# Fitting a minibinder to ATP synthase subunit delta

How can a small protein cover an oily patch while accommodating the polar and charged groups around it? That is the problem at this largely helical site on ATP synthase subunit delta from Pseudomonadota.

Target sequence: MKNFSETQRYAKAVYRLAHETKSLDVLERDFLKLREILSQSADLKKFIKNPTYKYSVINNVIDSLAKHFSFSDLFSRFLKVLNKNRRFFFLEKIVNNFFDLLLNERGEILATLKLSHSITDSEKADIAKKLDDILKKKINISFSVDPSLLVGSILQIGSTMIDTSAKTRLNNLLNK

Starting binder, 70 residues: QFSIEELYEIIKAFLDFAFKKGKFSKEEVVKAFKNFRKEMKKRGLSEISLIILRAIFKAELEDYIKEALQ

In silico complex, binder last:
Amino acid sequence: MKNFSETQRYAKAVYRLAHETKSLDVLERDFLKLREILSQSADLKKFIKNPTYKYSVINNVIDSLAKHFSFSDLFSRFLKVLNKNRRFFFLEKIVNNFFDLLLNERGEILATLKLSHSITDSEKADIAKKLDDILKKKINISFSVDPSLLVGSILQIGSTMIDTSAKTRLNNLLNK
Amino acid sequence: QFSIEELYEIIKAFLDFAFKKGKFSKEEVVKAFKNFRKEMKKRGLSEISLIILRAIFKAELEDYIKEALQ
Repeated sequence: MKNFSETQRYAKAVYRLAHETKSLDVLERDFLKLREILSQSADLKKFIKNPTYKYSVINNVIDSLAKHFSFSDLFSRFLKVLNKNRRFFFLEKIVNNFFDLLLNERGEILATLKLSHSITDSEKADIAKKLDDILKKKINISFSVDPSLLVGSILQIGSTMIDTSAKTRLNNLLNK
Repeated sequence: QFSIEELYEIIKAFLDFAFKKGKFSKEEVVKAFKNFRKEMKKRGLSEISLIILRAIFKAELEDYIKEALQ
């Protein structure tokens, strides 16, 4: 996959169409379903990445997934357009680009917080709220535990990484 | 155990035999595939993989039927 601008263009086109037709919630739901399916099925990932399958086979897979998971007509047609344009093998990247676009349009930032120990759901909510307040954007934060972190945490926001010393600075900002 | 590529080749080999040598009816072929899919489910093939498998079968069956009719 070498041309990110092309996959971004597909994601942007379907986003704009759904926005104009006030069906963005439905489109997002369908993209969420597909992302979950891809996370669960190595066979589907392999199927998508193999460009040698017949056009009719790929269309039947699209139809069967759409029926089983109740994909909207818009989403089903979008997948078939990718197949018609010989871009179906880009699908996983297009899914990623769609969620990047969605987060950017909503003023959301994807963040990852790595911790040395697990935290409660209440603590997760407190951290997320404080980050939202400081950054003036909604943060879509995922939490993970990295036992190799003896003490402290790593927060990554986009391409920026905040280490243990940045945790102290962040706490100081929250207390201003 | 079987990759989706291996299952695809199995489906094509079965349809070749059924329509070119075995002279099976469409109904017999569909019944055999339903039994095959049931066995793959028993052996742990995921629901998503079973959906893909059925979609492959339907597309290839259509191609073989068209070829058999000329």

Every verdict on binding comes from a prediction about the interface, and the structures are likewise computed, not measured.

The binder docks mainly through helix 3, assisted by helix 1. Each mutant is compared with the parent sequence, the best design so far. Residues belong to the binder unless marked as the target's.

## Glutamate 47 to serine, isoleucine 51 to leucine, glutamate 60 to arginine

Is this mutant worth synthesizing for tighter binding? No, it is predicted to bind far worse. Ser47 gives up the contact with target His68, and Arg60 replaces a salt bridge to target Lys54 with like charges. Leu51 adds target Leu65, but Ala55 loses its backbone hydrogen bond to target Asn60. Repulsion is a plausible culprit, though untested alone.

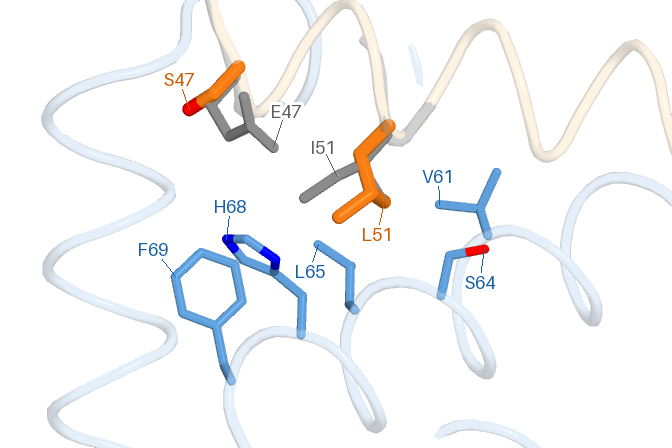
Isoleucine 51 to leucine and glutamate 47 to serine near target Ser64, Leu65 and His68, with old side chains gray, new ones orange and target residues blue. These views use one predicted model apiece and draw its polar contacts as dashes; a bond that most other predictions lack is treated as absent in the text.

## Glutamate 5 to leucine, isoleucine 51 to leucine, alanine 59 to glutamate

Does this mutant retain, exceed or fall short of the parent's binding? It falls far short in prediction, with no reliable docking. Ala59 rests against target Ser56 and Val57, where a larger, charged group may fit poorly, but the three effects cannot be separated.

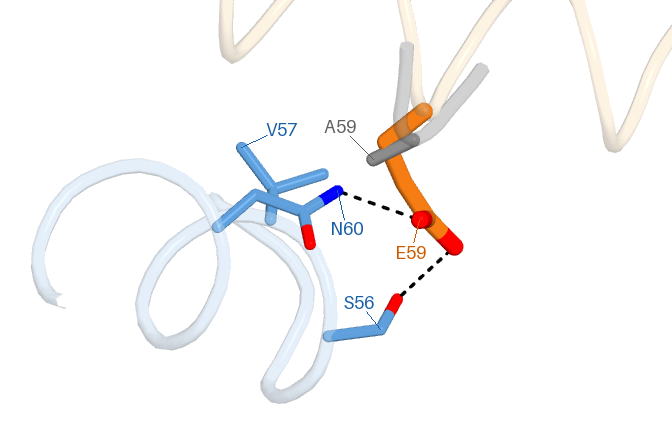
Alanine 59 to glutamate beside target Ser56, Val57 and Asn60.

## Alanine 59 to glycine

Is this substitution favourable for binding? It is predicted to be unfavourable. Gly59 only grazes target Val57 and Asn60, and the Ala55 hydrogen bond disappears. Although Ile56 gains packing against target Phe47 and Val57, alanine's methyl group seems to fill useful space.

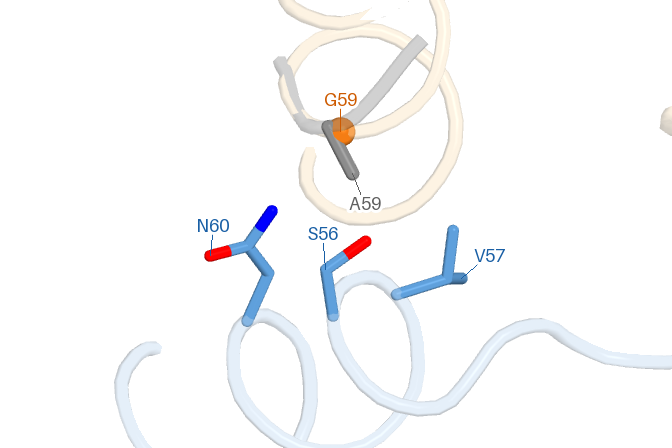
Alanine 59 to glycine beside target Ser56, Val57 and Asn60.

## Glutamate 5 to valine, isoleucine 52 to phenylalanine, isoleucine 56 to leucine

Does this mutant merit synthesis? No, its expected binding is much weaker, and its position is uncertain. Ile52 nestles among target Leu44, Phe47 and Val61. A ring may overfill that hydrophobic hollow, though the other substitutions could contribute.

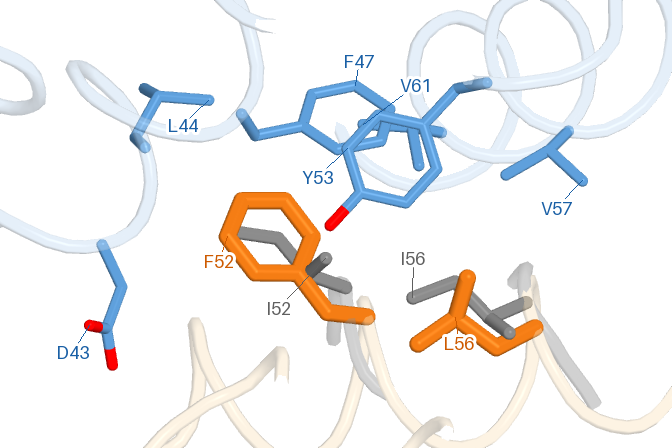
Isoleucine 52 to phenylalanine and isoleucine 56 to leucine near target Leu44, Phe47, Val57 and Val61.

## Tyrosine 8 to arginine, glutamate 47 to tyrosine, isoleucine 56 to tyrosine

Does this mutant match the parent's binding? It is predicted to fall short. Yet Arg8 keeps target Tyr53 and hydrogen-bonds to target Thr52, Tyr47 hydrogen-bonds to target His68, and Tyr56 lies against target Tyr53 and Val57. These added contacts leave the decline unexplained.

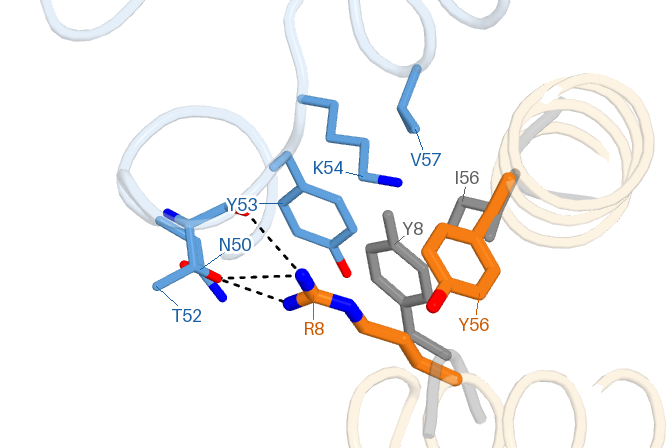
Tyrosine 8 to arginine and isoleucine 56 to tyrosine near target Thr52, Tyr53 and Val57.

## Tyrosine 8 to phenylalanine

Does this substitution help or hinder binding? It hinders it greatly in the model. The ring still meets target Tyr53, but helix 3 loses the Ala55 hydrogen bond and its packing against target Ser56 and Lys54. The hydroxyl apparently matters, although no contact shows why.

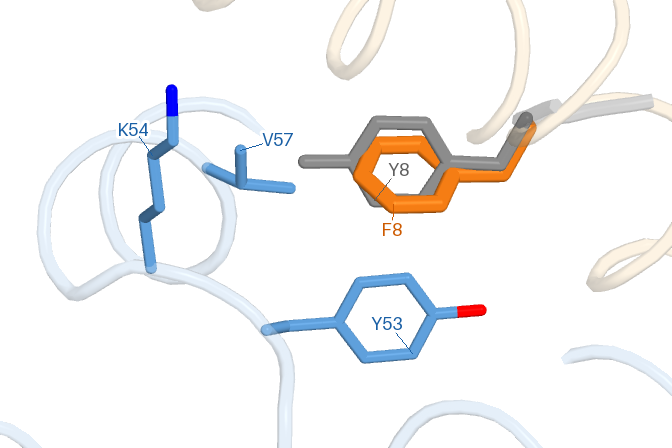
Tyrosine 8 to phenylalanine beside target Tyr53, Lys54 and Val57.

## Isoleucine 48 to phenylalanine

Is this mutant worth making? No, predicted binding is far worse, and no convincing complex forms. Ile48 fits against target Ile37 and Ser41. Both side chains are hydrophobic, so the ring's size or shape is the likely problem.

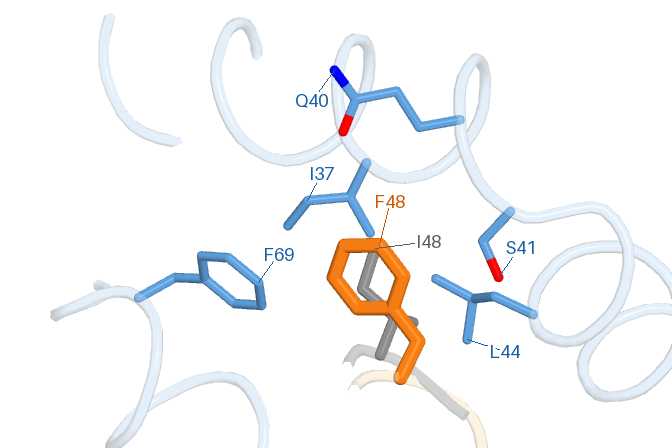
Isoleucine 48 to phenylalanine near target Ile37, Ser41 and Leu44.

## Tyrosine 8 to serine, glutamate 47 to aspartate, alanine 59 to phenylalanine

Where does this mutant stand against the parent? Its computed binding falls far short, without a dependable pose. It removes the ring beside target Tyr53, shortens the side chain reaching target His68 and adds bulk beside target Val57. Any of these could be responsible.

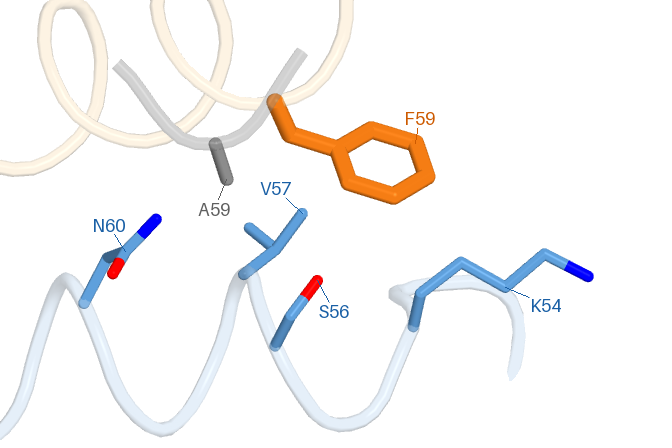
Alanine 59 to phenylalanine beside target Ser56, Val57 and Asn60.

## Alanine 55 to glycine

Is this substitution favourable or unfavourable? It is predicted to be favourable. Ala55 presses on target Asn60 and Val61; glycine gives that up and switches the backbone hydrogen bond from target Asn60 to Ser64. Ile51 gains target Leu65 and Phe69, while Glu60 loses its packing on target Lys54. Removing the methyl may let the helix settle more comfortably. This mutant becomes the parent sequence.

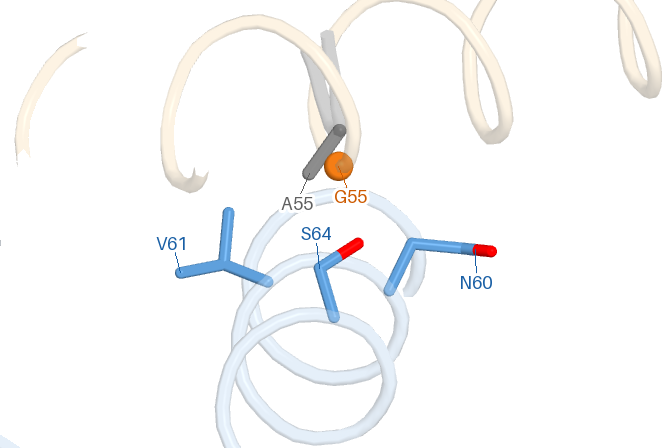
Alanine 55 to glycine beside target Asn60, Val61 and Ser64.

## Isoleucine 4 to leucine, isoleucine 51 to valine, isoleucine 56 to methionine

Is this mutant worth synthesizing? Probably so, as predicted binding improves. Leu4 keeps the contact with target Asp43. Val51 lets go of target Phe69 but gains a backbone hydrogen bond to target Ser64. Where Ile56 only brushes the surface, flexible Met56 reaches target Phe47 and Tyr53, aromatic partners that suit its sulfur. Asp63 also gains a hydrogen bond to target Ser56. Credit cannot be divided, and all three substitutions enter the parent sequence.

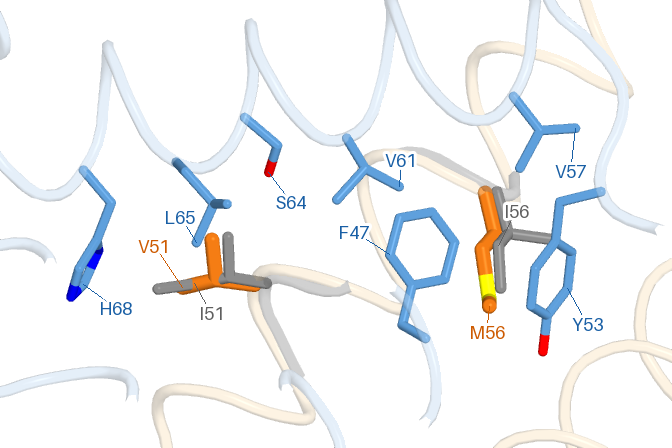
Isoleucine 51 to valine and isoleucine 56 to methionine near target Phe47, Tyr53, Ser64 and Leu65.

## Isoleucine 11 to valine

Does this mutant retain the parent's binding? It roughly retains it in prediction. Neither side chain of this helix 1 position touches the target consistently, which probably explains the indifference. The parent stays.

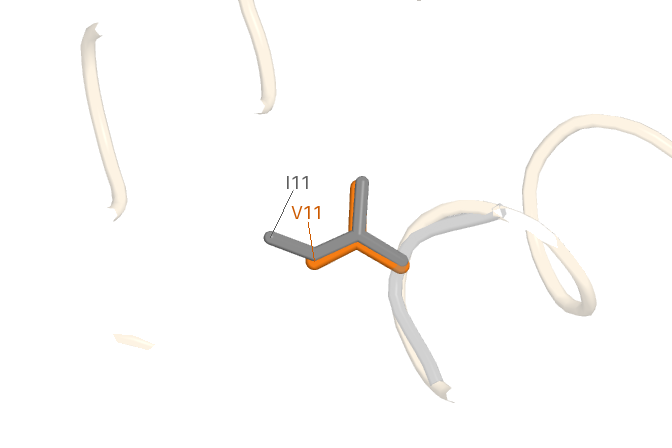
Isoleucine 11 to valine, with no target residue near enough to draw.

## Alanine 59 to proline

Does this substitution favour binding? It is modelled as strongly unfavourable, with no trustworthy placement. Ala59 now sits against target Val57 and Asn60. Proline lacks the amide hydrogen a helix needs and may distort this binding face.

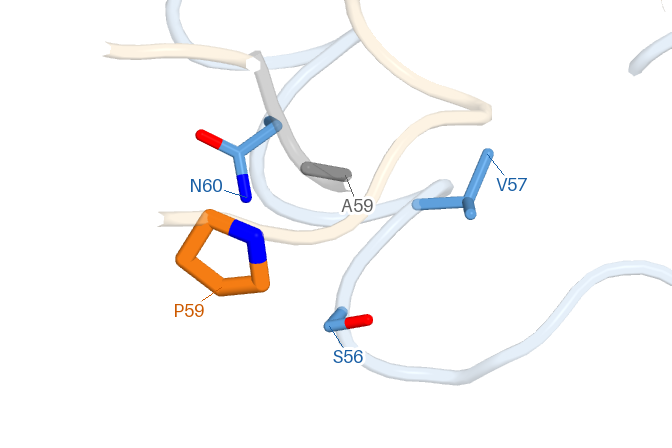
Alanine 59 to proline, laid onto the parent's pose near target Ser56, Val57 and Asn60.

## Serine 25 to threonine, lysine 58 to tyrosine, glutamate 62 to glutamine

Would this mutant repay synthesis? Probably not, since predicted binding looks unchanged. Loop position 25 has no steady target contact, and positions 58 and 62 skim target Asn60 before and after. They appear peripheral, and the parent is kept.

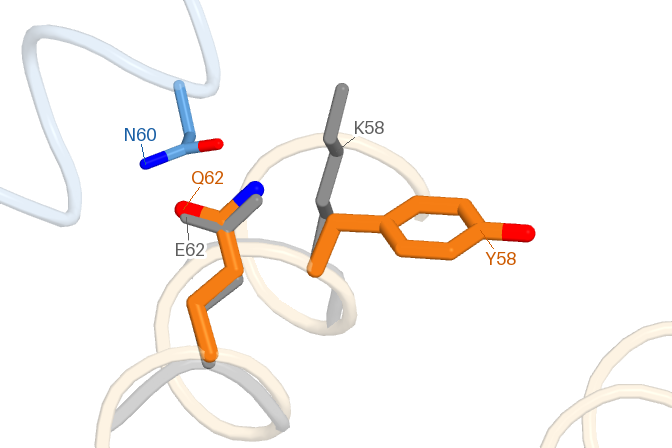
Lysine 58 to tyrosine and glutamate 62 to glutamine beside target Asn60.

## Leucine 45 to histidine, alanine 59 to isoleucine, aspartate 63 to glutamate

Does this mutant keep up with the parent? Its predicted binding falls far short, and docking is unresolved. Loop residue Leu45 scarcely meets target Asp43. Likelier causes are crowding at position 59 or disruption of Asp63's links to target Lys54 and Ser56, though neither is isolated.

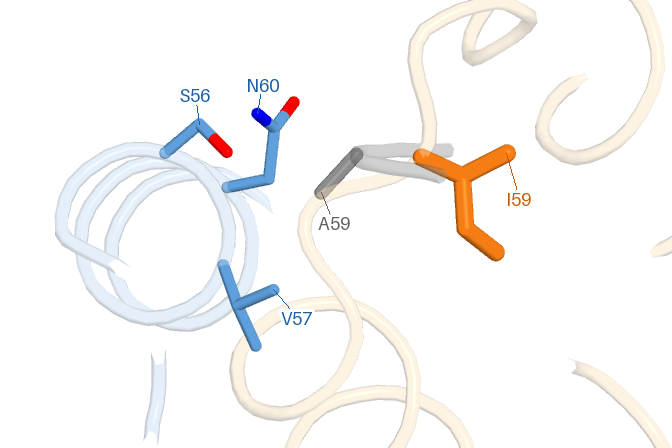
Alanine 59 to isoleucine, laid onto the parent's pose near target Ser56, Val57 and Asn60.

## Glutamate 62 to glutamine

Is this substitution favourable or unfavourable? Neither, as it looks neutral in prediction. Gln62 turns a glancing contact with target Asn60 into a hydrogen bond, perhaps too exposed to water to add much. It is not carried forward.

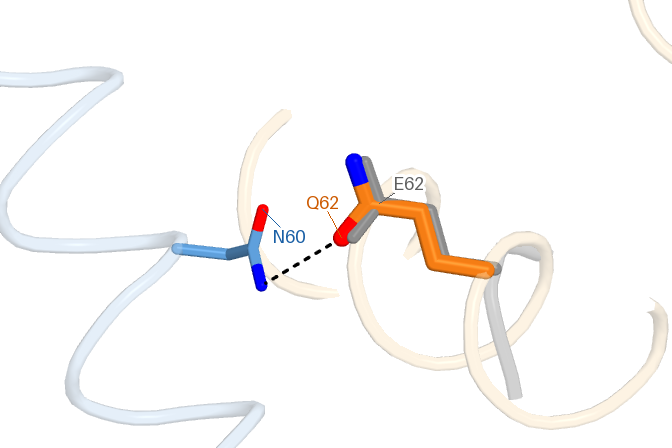
Glutamate 62 to glutamine beside target Asn60.

## Leucine 4 to tyrosine, methionine 56 to asparagine, glutamate 60 to serine

Is this mutant worth making for tighter binding? No, it is expected to bind far worse and finds no credible pose. It adds bulk beside target Asp43, offers a polar group to target Phe47 and Tyr53, and removes a salt-bridge partner of target Lys54. The costs may combine.

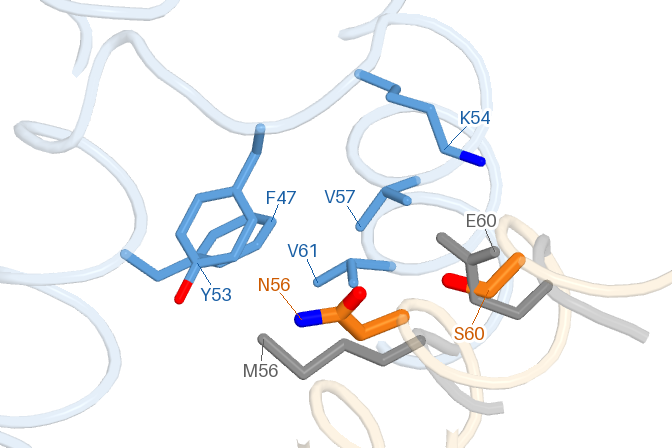
Methionine 56 to asparagine and glutamate 60 to serine, laid onto the parent's pose near target Phe47, Tyr53 and Lys54.

## What the target asks of a binder

The best design carries Leu4, Val51, Gly55 and Met56. Its interface is confidently modelled, and its predicted binding is far better than the start's.

Final sequence: QFSLEELYEIIKAFLDFAFKKGKFSKEEVVKAFKNFRKEMKKRGLSEISLVILRGMFKAELEDYIKEALQ

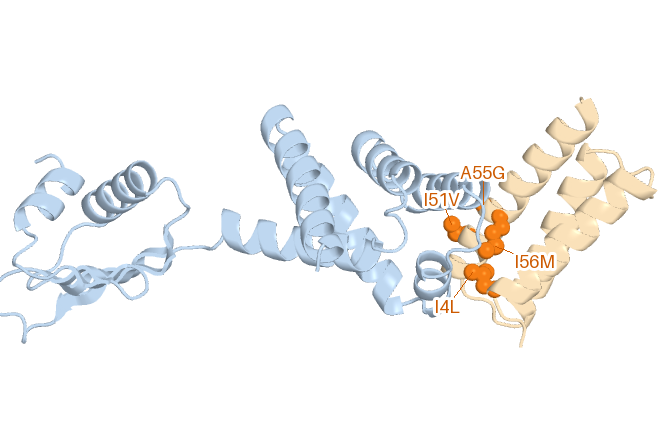
The final complex, with the target pale blue, the binder pale orange and side chains that differ from the start as orange spheres.

The predictions favor a closely fitted hydrophobic stripe on helix 3: Ile48 against target Ile37, Val51 against target Leu65 and His68, Ile52 among target Leu44, Phe47 and Val61, and Met56 against target Phe47 and Tyr53. Size matters, with glycine preferred to alanine at 55 and alanine ahead of everything tried at 59.

Around this stripe, the models keep Tyr8 against target Tyr53, Ser49 hydrogen-bonded to target Asp43, and acidic residues at 60 and 63 facing target Lys54. They argue against phenylalanine at 8 or 48 and glycine or proline at 59. Bulk at 52 or 59 and positive charge at 60 also look risky, though these are tested only in combination.